Designing a minibinder for NADH-quinone oxidoreductase subunit C

The target is NADH-quinone oxidoreductase subunit C from Acidobacteriota.

Target sequence: MKQIMSLLTKYFADSIEFQEGLRGDTFLILKDPSKIVEVLQLLKENGFNMLIDLTAVHYPHREYKFEIIYNMLSMEPLLRLIVKVPMKEDWPEIDSVTSLYKTANWYEREVYDMFGVRFKNHPNLKRILMWEGFKGHPLRKEYPLEGDNLHCHD

Starting binder: MSELVREIAEALEELQIELIEKMEEFIEKTPEEDKIRARAKLRRAIKMIIIGLAAYFSRELKKLR

The predicted pose of the binder on its target:
């Protein structure tokens, strides 16, 4: 773990912060979303061969309203690293990591479908659970009320 | 050992992709009102399987040195 943390700090310095989670997980906070492909490429080159999960969390009352979460796994040494990308925009956009991890193809479509996060350069970014004409994003916290409030121009 | 570890890691990555593809086939046939919950459960199961296998092989390979 310390070797990869030192390497990440060497290349991304002020763009990253490390935190320790409640279950001993290591969290990498990436403050500059434009560097996500570069960060994950470095991880892949250093033994993190698997993206085992990609999700988002919606915090509608925070300055950073979305957090995109990449669960990275290395087998040798056996390591988990959780990369968190705070996003300020209500409709965030970030580069797709499908160029690095094939599993991202499915996970990015789900995050797009459920939350409205867009992934630049995804080869087929469309809804995967809801049908194409479906309006809204059902896992946003304000989903039923946001539409009404937006029309009211509050 | 490094080569064997690399080969096992690649096999687990391929297994993850195959499990995801089977999940997509299952979800395609699942009623609309159940798709979100079913997918969340299957994604969690796939993740736990891959983590468990990776941890198991990592421990067993250390015993062979």

Every structure and outcome here is a computer prediction, not a measurement.

Problem 1. Binder E21, in helix 1, grazes target W106, and A54, in helix 2, grazes target L73, M75 and L78. E21W+A54Q: keep or toss? Solution. Toss; predicted binding worsens. W21 finds no stable contact, while Q54 lies against target L73 and M75 and hydrogen-bonds to the S74 backbone. These added contacts do not explain the loss, and either substitution could be responsible.

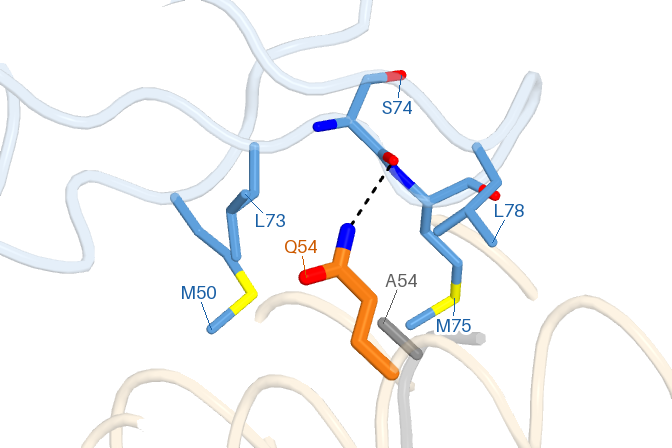
A54Q near target L73, S74 and M75, with the old side chain gray, the new one orange and target residues blue. These views use one predicted model apiece and draw its polar contacts as dashes; only those that persist from model to model count as bonds in the text.

Problem 2. Binder R39, in helix 2, rests against target L129 and forms a salt bridge with E110. Is R39K a downgrade from the starting design? Solution. No, it is predicted to be a lateral move. K39 keeps those contacts and adds target W106, so either positive side chain seems to serve. R39 stays.

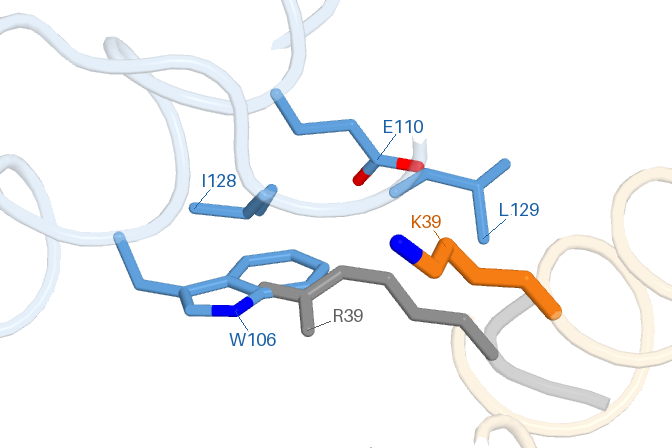
R39K among target W106, E110, I128 and L129.

Problem 3. Binder F57, in helix 2, only brushes target M75. Does F57L retain, exceed or fall short of the starting design's predicted binding? Solution. It retains it. Leucine makes the same glancing contact, suggesting that the ring contributes little. The substitution is not kept.

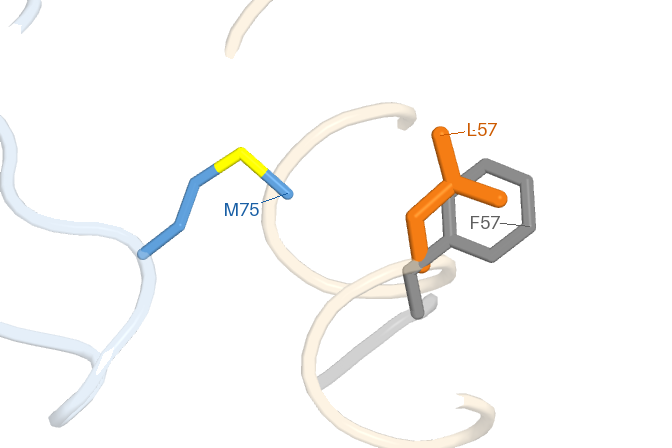
F57L beside target M75.

Problem 4. Binder E13, in helix 1, grazes target M50 and Y101. R43, in helix 2, forms salt bridges with target D53 and E110, hydrogen-bonds to the L54 backbone and leans on Y107. Does E13D+R43P leave binding intact? Solution. No, predicted binding is severely impaired, and the mutant is dropped. The binder cannot be placed reliably on the target. Proline removes the charge and tends to break helices, making it the likelier cause, though E13D is not tested alone.

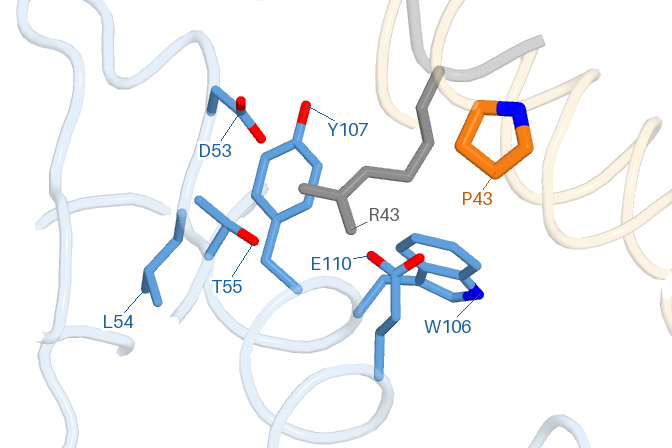
R43P near target D53, L54, Y107 and E110.

Problem 5. Binder M1, at the chain's start, has no lasting target contact, while R43 bridges target D53 and E110. Does M1Q+R43K compromise recognition of the target? Solution. No, predicted recognition improves, and this becomes the best design so far. Q1 stays free, and K43 keeps arginine's partners. Elsewhere, binder V5 reaches target M75, and binder I27 reaches target L129. Lysine may fit the acidic site better, but the credit cannot be divided between the substitutions.

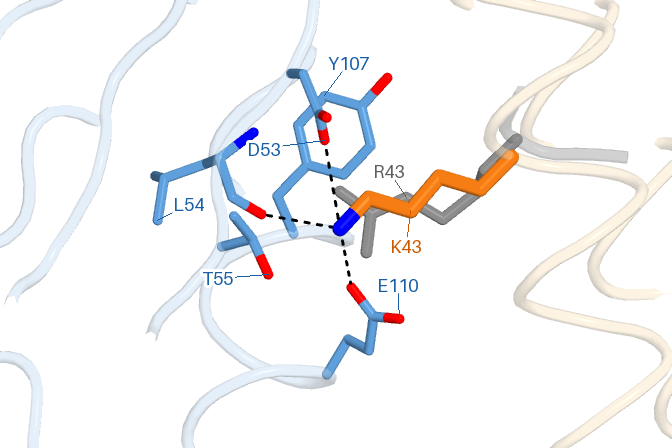
R43K with target D53, L54, Y107 and E110.

Problem 6. Binder K35, in helix 2, skims target L129, and the terminal R65 forms a salt bridge with target E76. How does binding shift, if at all, with K35Y+R65A? Solution. The prediction shifts downward, so neither is kept. Y35 settles against target L129 and M130, but A65 loses the bridge, and binder Q16 loses its hydrogen bond to the target L51 backbone. The cost could come from either substitution.

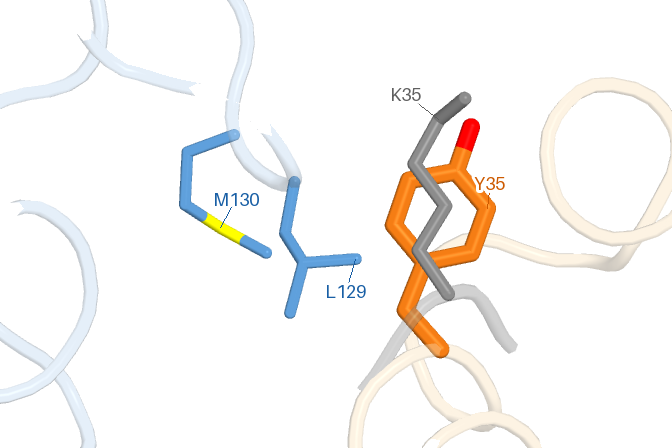
K35Y beside target L129 and M130.

Problem 7. Binder K47, in helix 2, lies against target I52 and pairs with D53, while R65 pairs with target E76. K47W+R65N: keep or toss? Solution. Toss; modelled binding worsens. Both salt bridges vanish, and W47 merely brushes target I52 and R80. A bulky neutral ring is probably a poor partner for D53, although R65N may contribute.

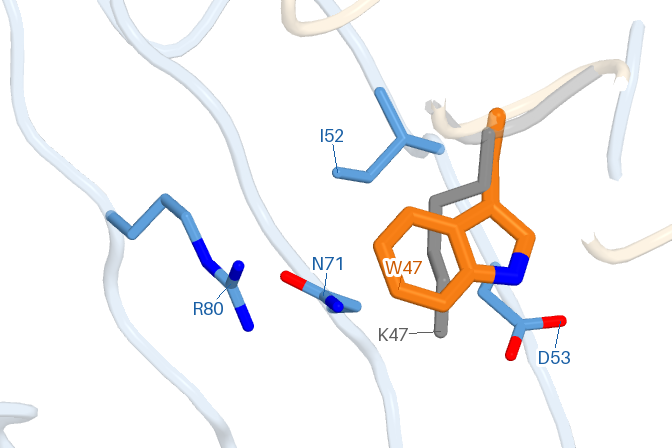
K47W near target I52, D53, N71 and R80.

Problem 8. In the best design so far, binder E21 has no consistent target contact. Should E21L be considered a downgrade? Solution. No, it is a predicted upgrade and is carried forward. L21 rests on target W106, and binder I17 now does too. Leucine plausibly covers this aromatic surface better than a charged glutamate does. Not every hydrophobic residue reaches it, since W21 in mutant 1 did not settle there.

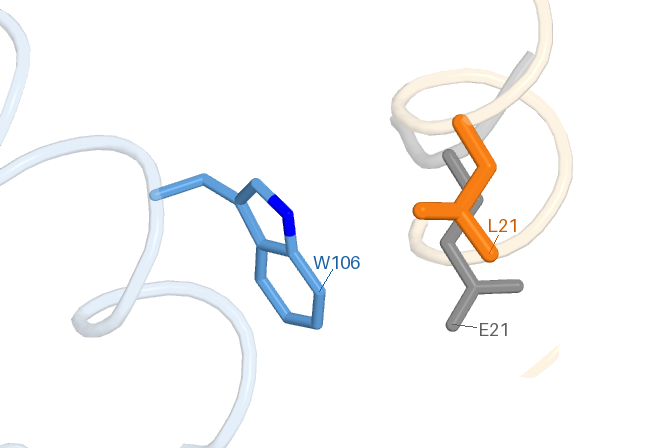
E21L beside target W106.

Problem 9. Binder E32, early in helix 2, lies against target W131. Does E32S retain, exceed or fall short of the best design so far? Solution. It retains the predicted binding. Serine loses the contact at no evident cost, suggesting that it matters little. E32 stays.

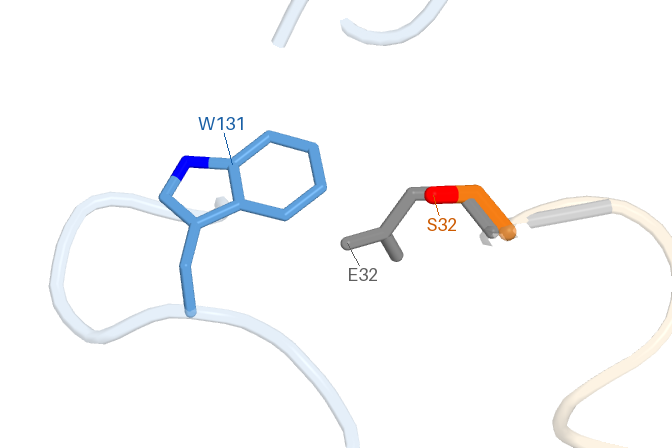
E32S beside target W131.

Problem 10. Binder R37 and K62, both in helix 2, have no persistent target contacts. Does R37A+K62A leave binding intact? Solution. Yes, predicted binding is essentially untouched. Neither alanine engages the target, so these charges appear dispensable for the interface. The mutant is not adopted.

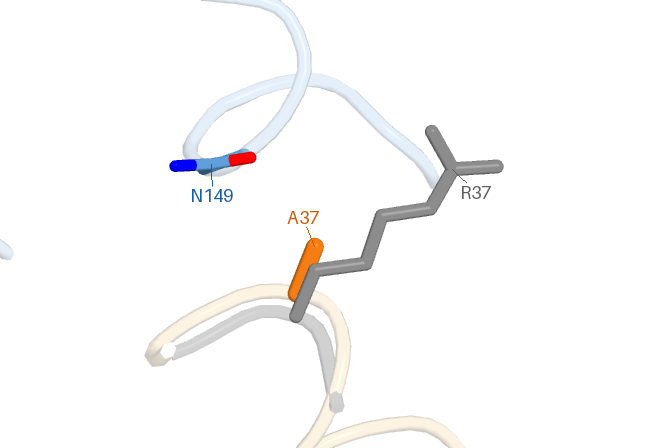
R37A with target N149.

Problem 11. Binder V5, in helix 1, touches target M75 and E76. R39 touches target I128 and L129 and forms a salt bridge with E110. Does V5A+R39F compromise recognition? Solution. No, computed recognition improves, and both are carried forward. A5 keeps only target E76. F39 gives up the salt bridge but lies against target Y107, E110, I128 and L129. A ring may suit this largely hydrophobic patch, especially with binder K43 still pairing with E110, but neither substitution is tested alone.

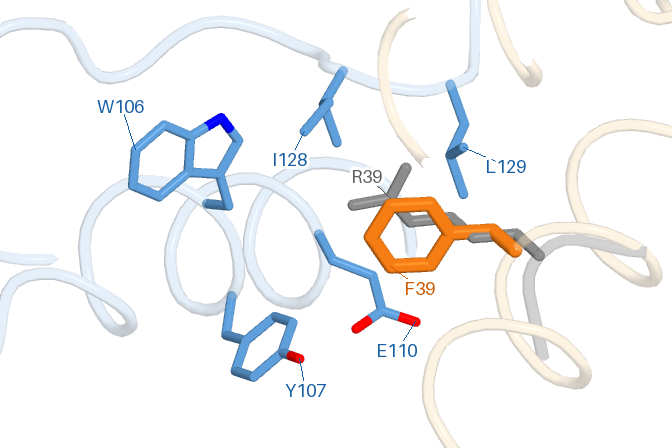
R39F among target Y107, E110, I128 and L129.

Problem 12. Binder E32 touches target W131, and R65 pairs with target E76. How does binding shift, if at all, with E32S+R65Q? Solution. The prediction holds steady, and neither is kept. S32 only grazes target M130, and Q65 only grazes E76. The terminal salt bridge thus seems expendable, which points toward K35Y and K47W as the likelier liabilities in mutants 6 and 7.

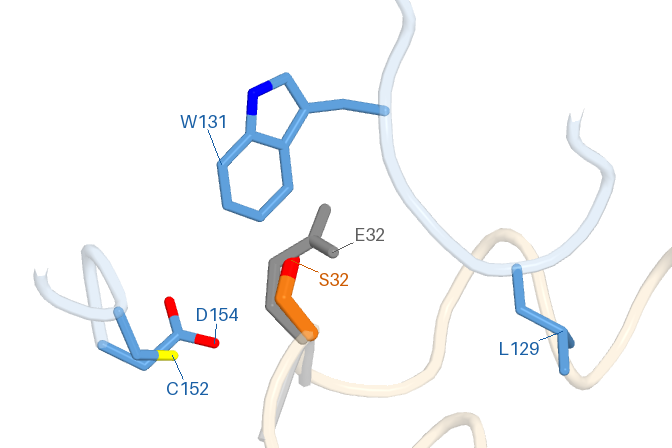
E32S near target L129, W131, C152 and D154.

Problem 13. Binder A9, in helix 1, skims target N49 and M75, while K43 bridges target D53 and E110. A9V+K43D: keep or toss? Solution. Toss; predicted binding worsens sharply. V9 fits against target N49, M50 and M75. D43 hydrogen-bonds to target Y107 but loses both salt bridges and puts a negative charge beside D53. Repulsion in place of attraction is the likely cause, though a share for A9V cannot be excluded.

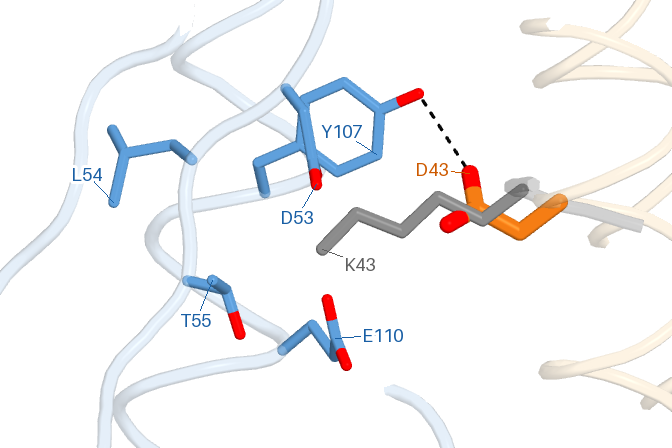
K43D near target D53, L54, Y107 and E110.

Problem 14. Binder A54 sits against target M75. Is A54T a downgrade from the best design so far? Solution. No, the predicted move is essentially lateral. T54 also reaches target M50 and L73, while binder F39 loses target I128. There seems to be room for a slightly larger side chain but no net reward, so A54 stays.

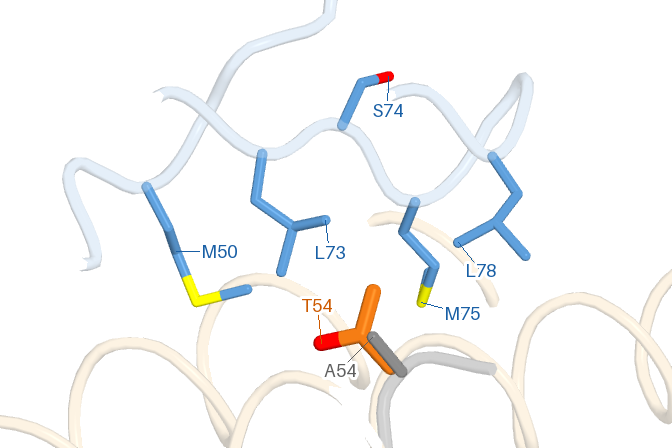
A54T among target M50, L73, M75 and L78.

Problem 15. Binder A9 lightly contacts target N49 and M75. Does A9S retain, exceed or fall short of the best design so far? Solution. It retains the expected binding. S9 hydrogen-bonds to target N49, but such a bond may simply replace one made with water. A9 stays.

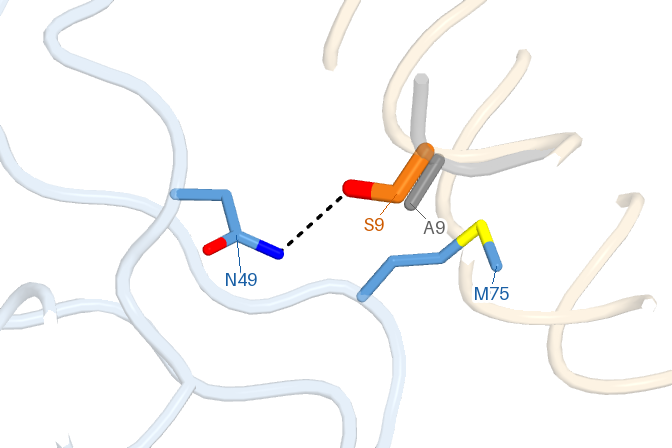
A9S beside target N49 and M75.

Problem 16. In helix 1, binder I17 rests on target K102, T103 and W106, while K22 has no stable target contact. Does I17V+K22Q leave binding intact? Solution. Yes, modelled binding is essentially unchanged. V17 loses T103 but holds K102 and W106, which apparently suffices, and Q22 stays free. Neither is adopted.

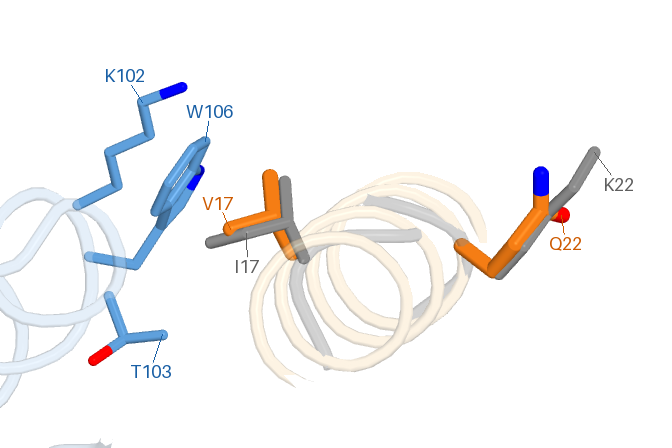
I17V+K22Q with target K102, T103 and W106.

Problem 17. Binder A9 grazes target N49 and M75. Q16, also in helix 1, touches target T103 and hydrogen-bonds to the L51 backbone. Does A9G+Q16R compromise recognition? Solution. Yes, predicted recognition suffers, and the mutant is dropped. G9 just skims M75. R16 keeps glutamine's contacts, reaches target I52 and hydrogen-bonds to T103 and Y107, but binder I17 loses T103 and W106. Glycine may loosen the helix, or arginine may crowd its neighbours; this pair cannot tell us which.

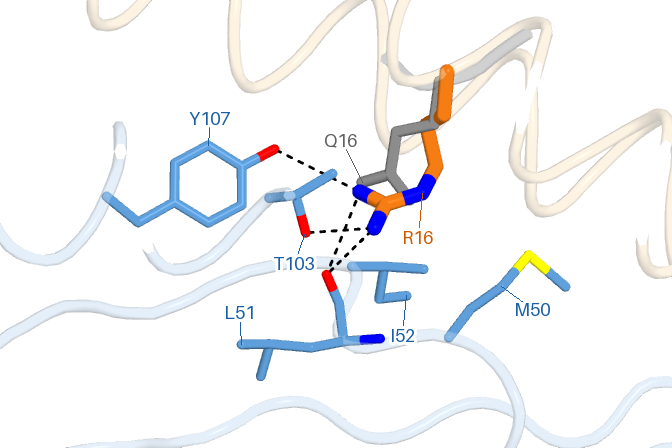
Q16R among target L51, I52, T103 and Y107.

Problem 18. Binder R6, in helix 1, has no lasting target contact, and I17 touches target K102, T103 and W106. How does binding shift, if at all, with R6I+I17V? Solution. No shift is predicted, and neither is kept. I6 does not engage the target, and V17 again keeps K102 and W106, supporting the idea that either branched hydrophobic residue serves here.

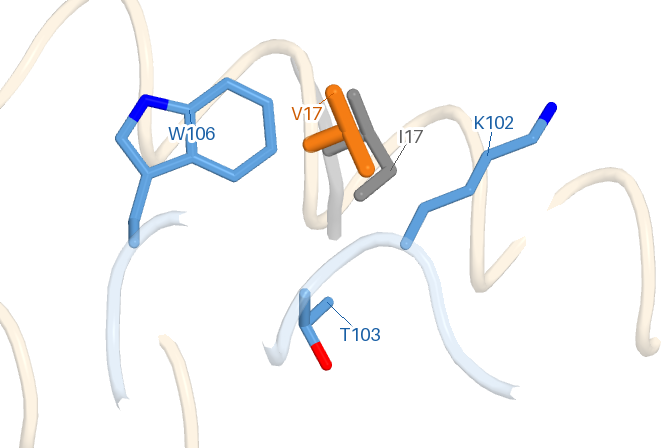
I17V beside target K102, T103 and W106.

The best design overall is mutant 11, which carries M1Q+V5A+E21L+R39F+R43K. It is predicted to bind far better than the starting design, with a confidently modelled interface.

Final binder: QSELAREIAEALEELQIELILKMEEFIEKTPEEDKIRAFAKLKRAIKMIIIGLAAYFSRELKKLR

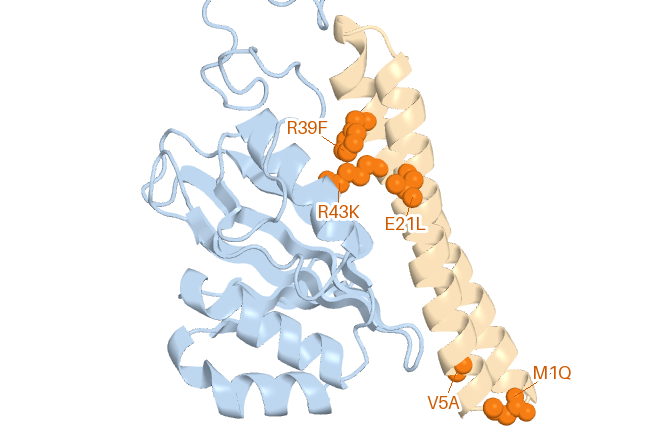
The final complex, with the target pale blue, the binder pale orange and side chains that differ from the start as orange spheres.

What does this target want from a binder? The predictions favor positive charge facing target D53 and E110. Binder K43 pairs with both, and K47 also pairs with D53. The two largest predicted losses both come from mutants that remove the positive charge at binder position 43, although each carries a second substitution.

Around this charged centre, the predictions favor hydrophobic cover. Binder I17, I20 and L21 lie over target W106, with valine tolerated at 17, and E21L is the only improvement traced to a single substitution. Binder F39, which arrived together with A5, covers target Y107, I128 and L129. Binder I8, L12, I50, I51 and A54 line the patch formed by target M50, I52 and M75. Binder Q16 and S58 supply hydrogen bonds to the target backbone, and binder E24 pairs with target R109, though none of these is tested alone.

The predictions argue against proline or aspartate at binder position 43 and, less firmly, against tryptophan at 47 and tyrosine at 35. The pairs E21W+A54Q and A9G+Q16R are also disfavored. The substitutions tried at binder positions 6, 22, 32, 37, 57 and 62 make little predicted difference, and extra contacts alone, as with A54T or A9S, do not guarantee a better design.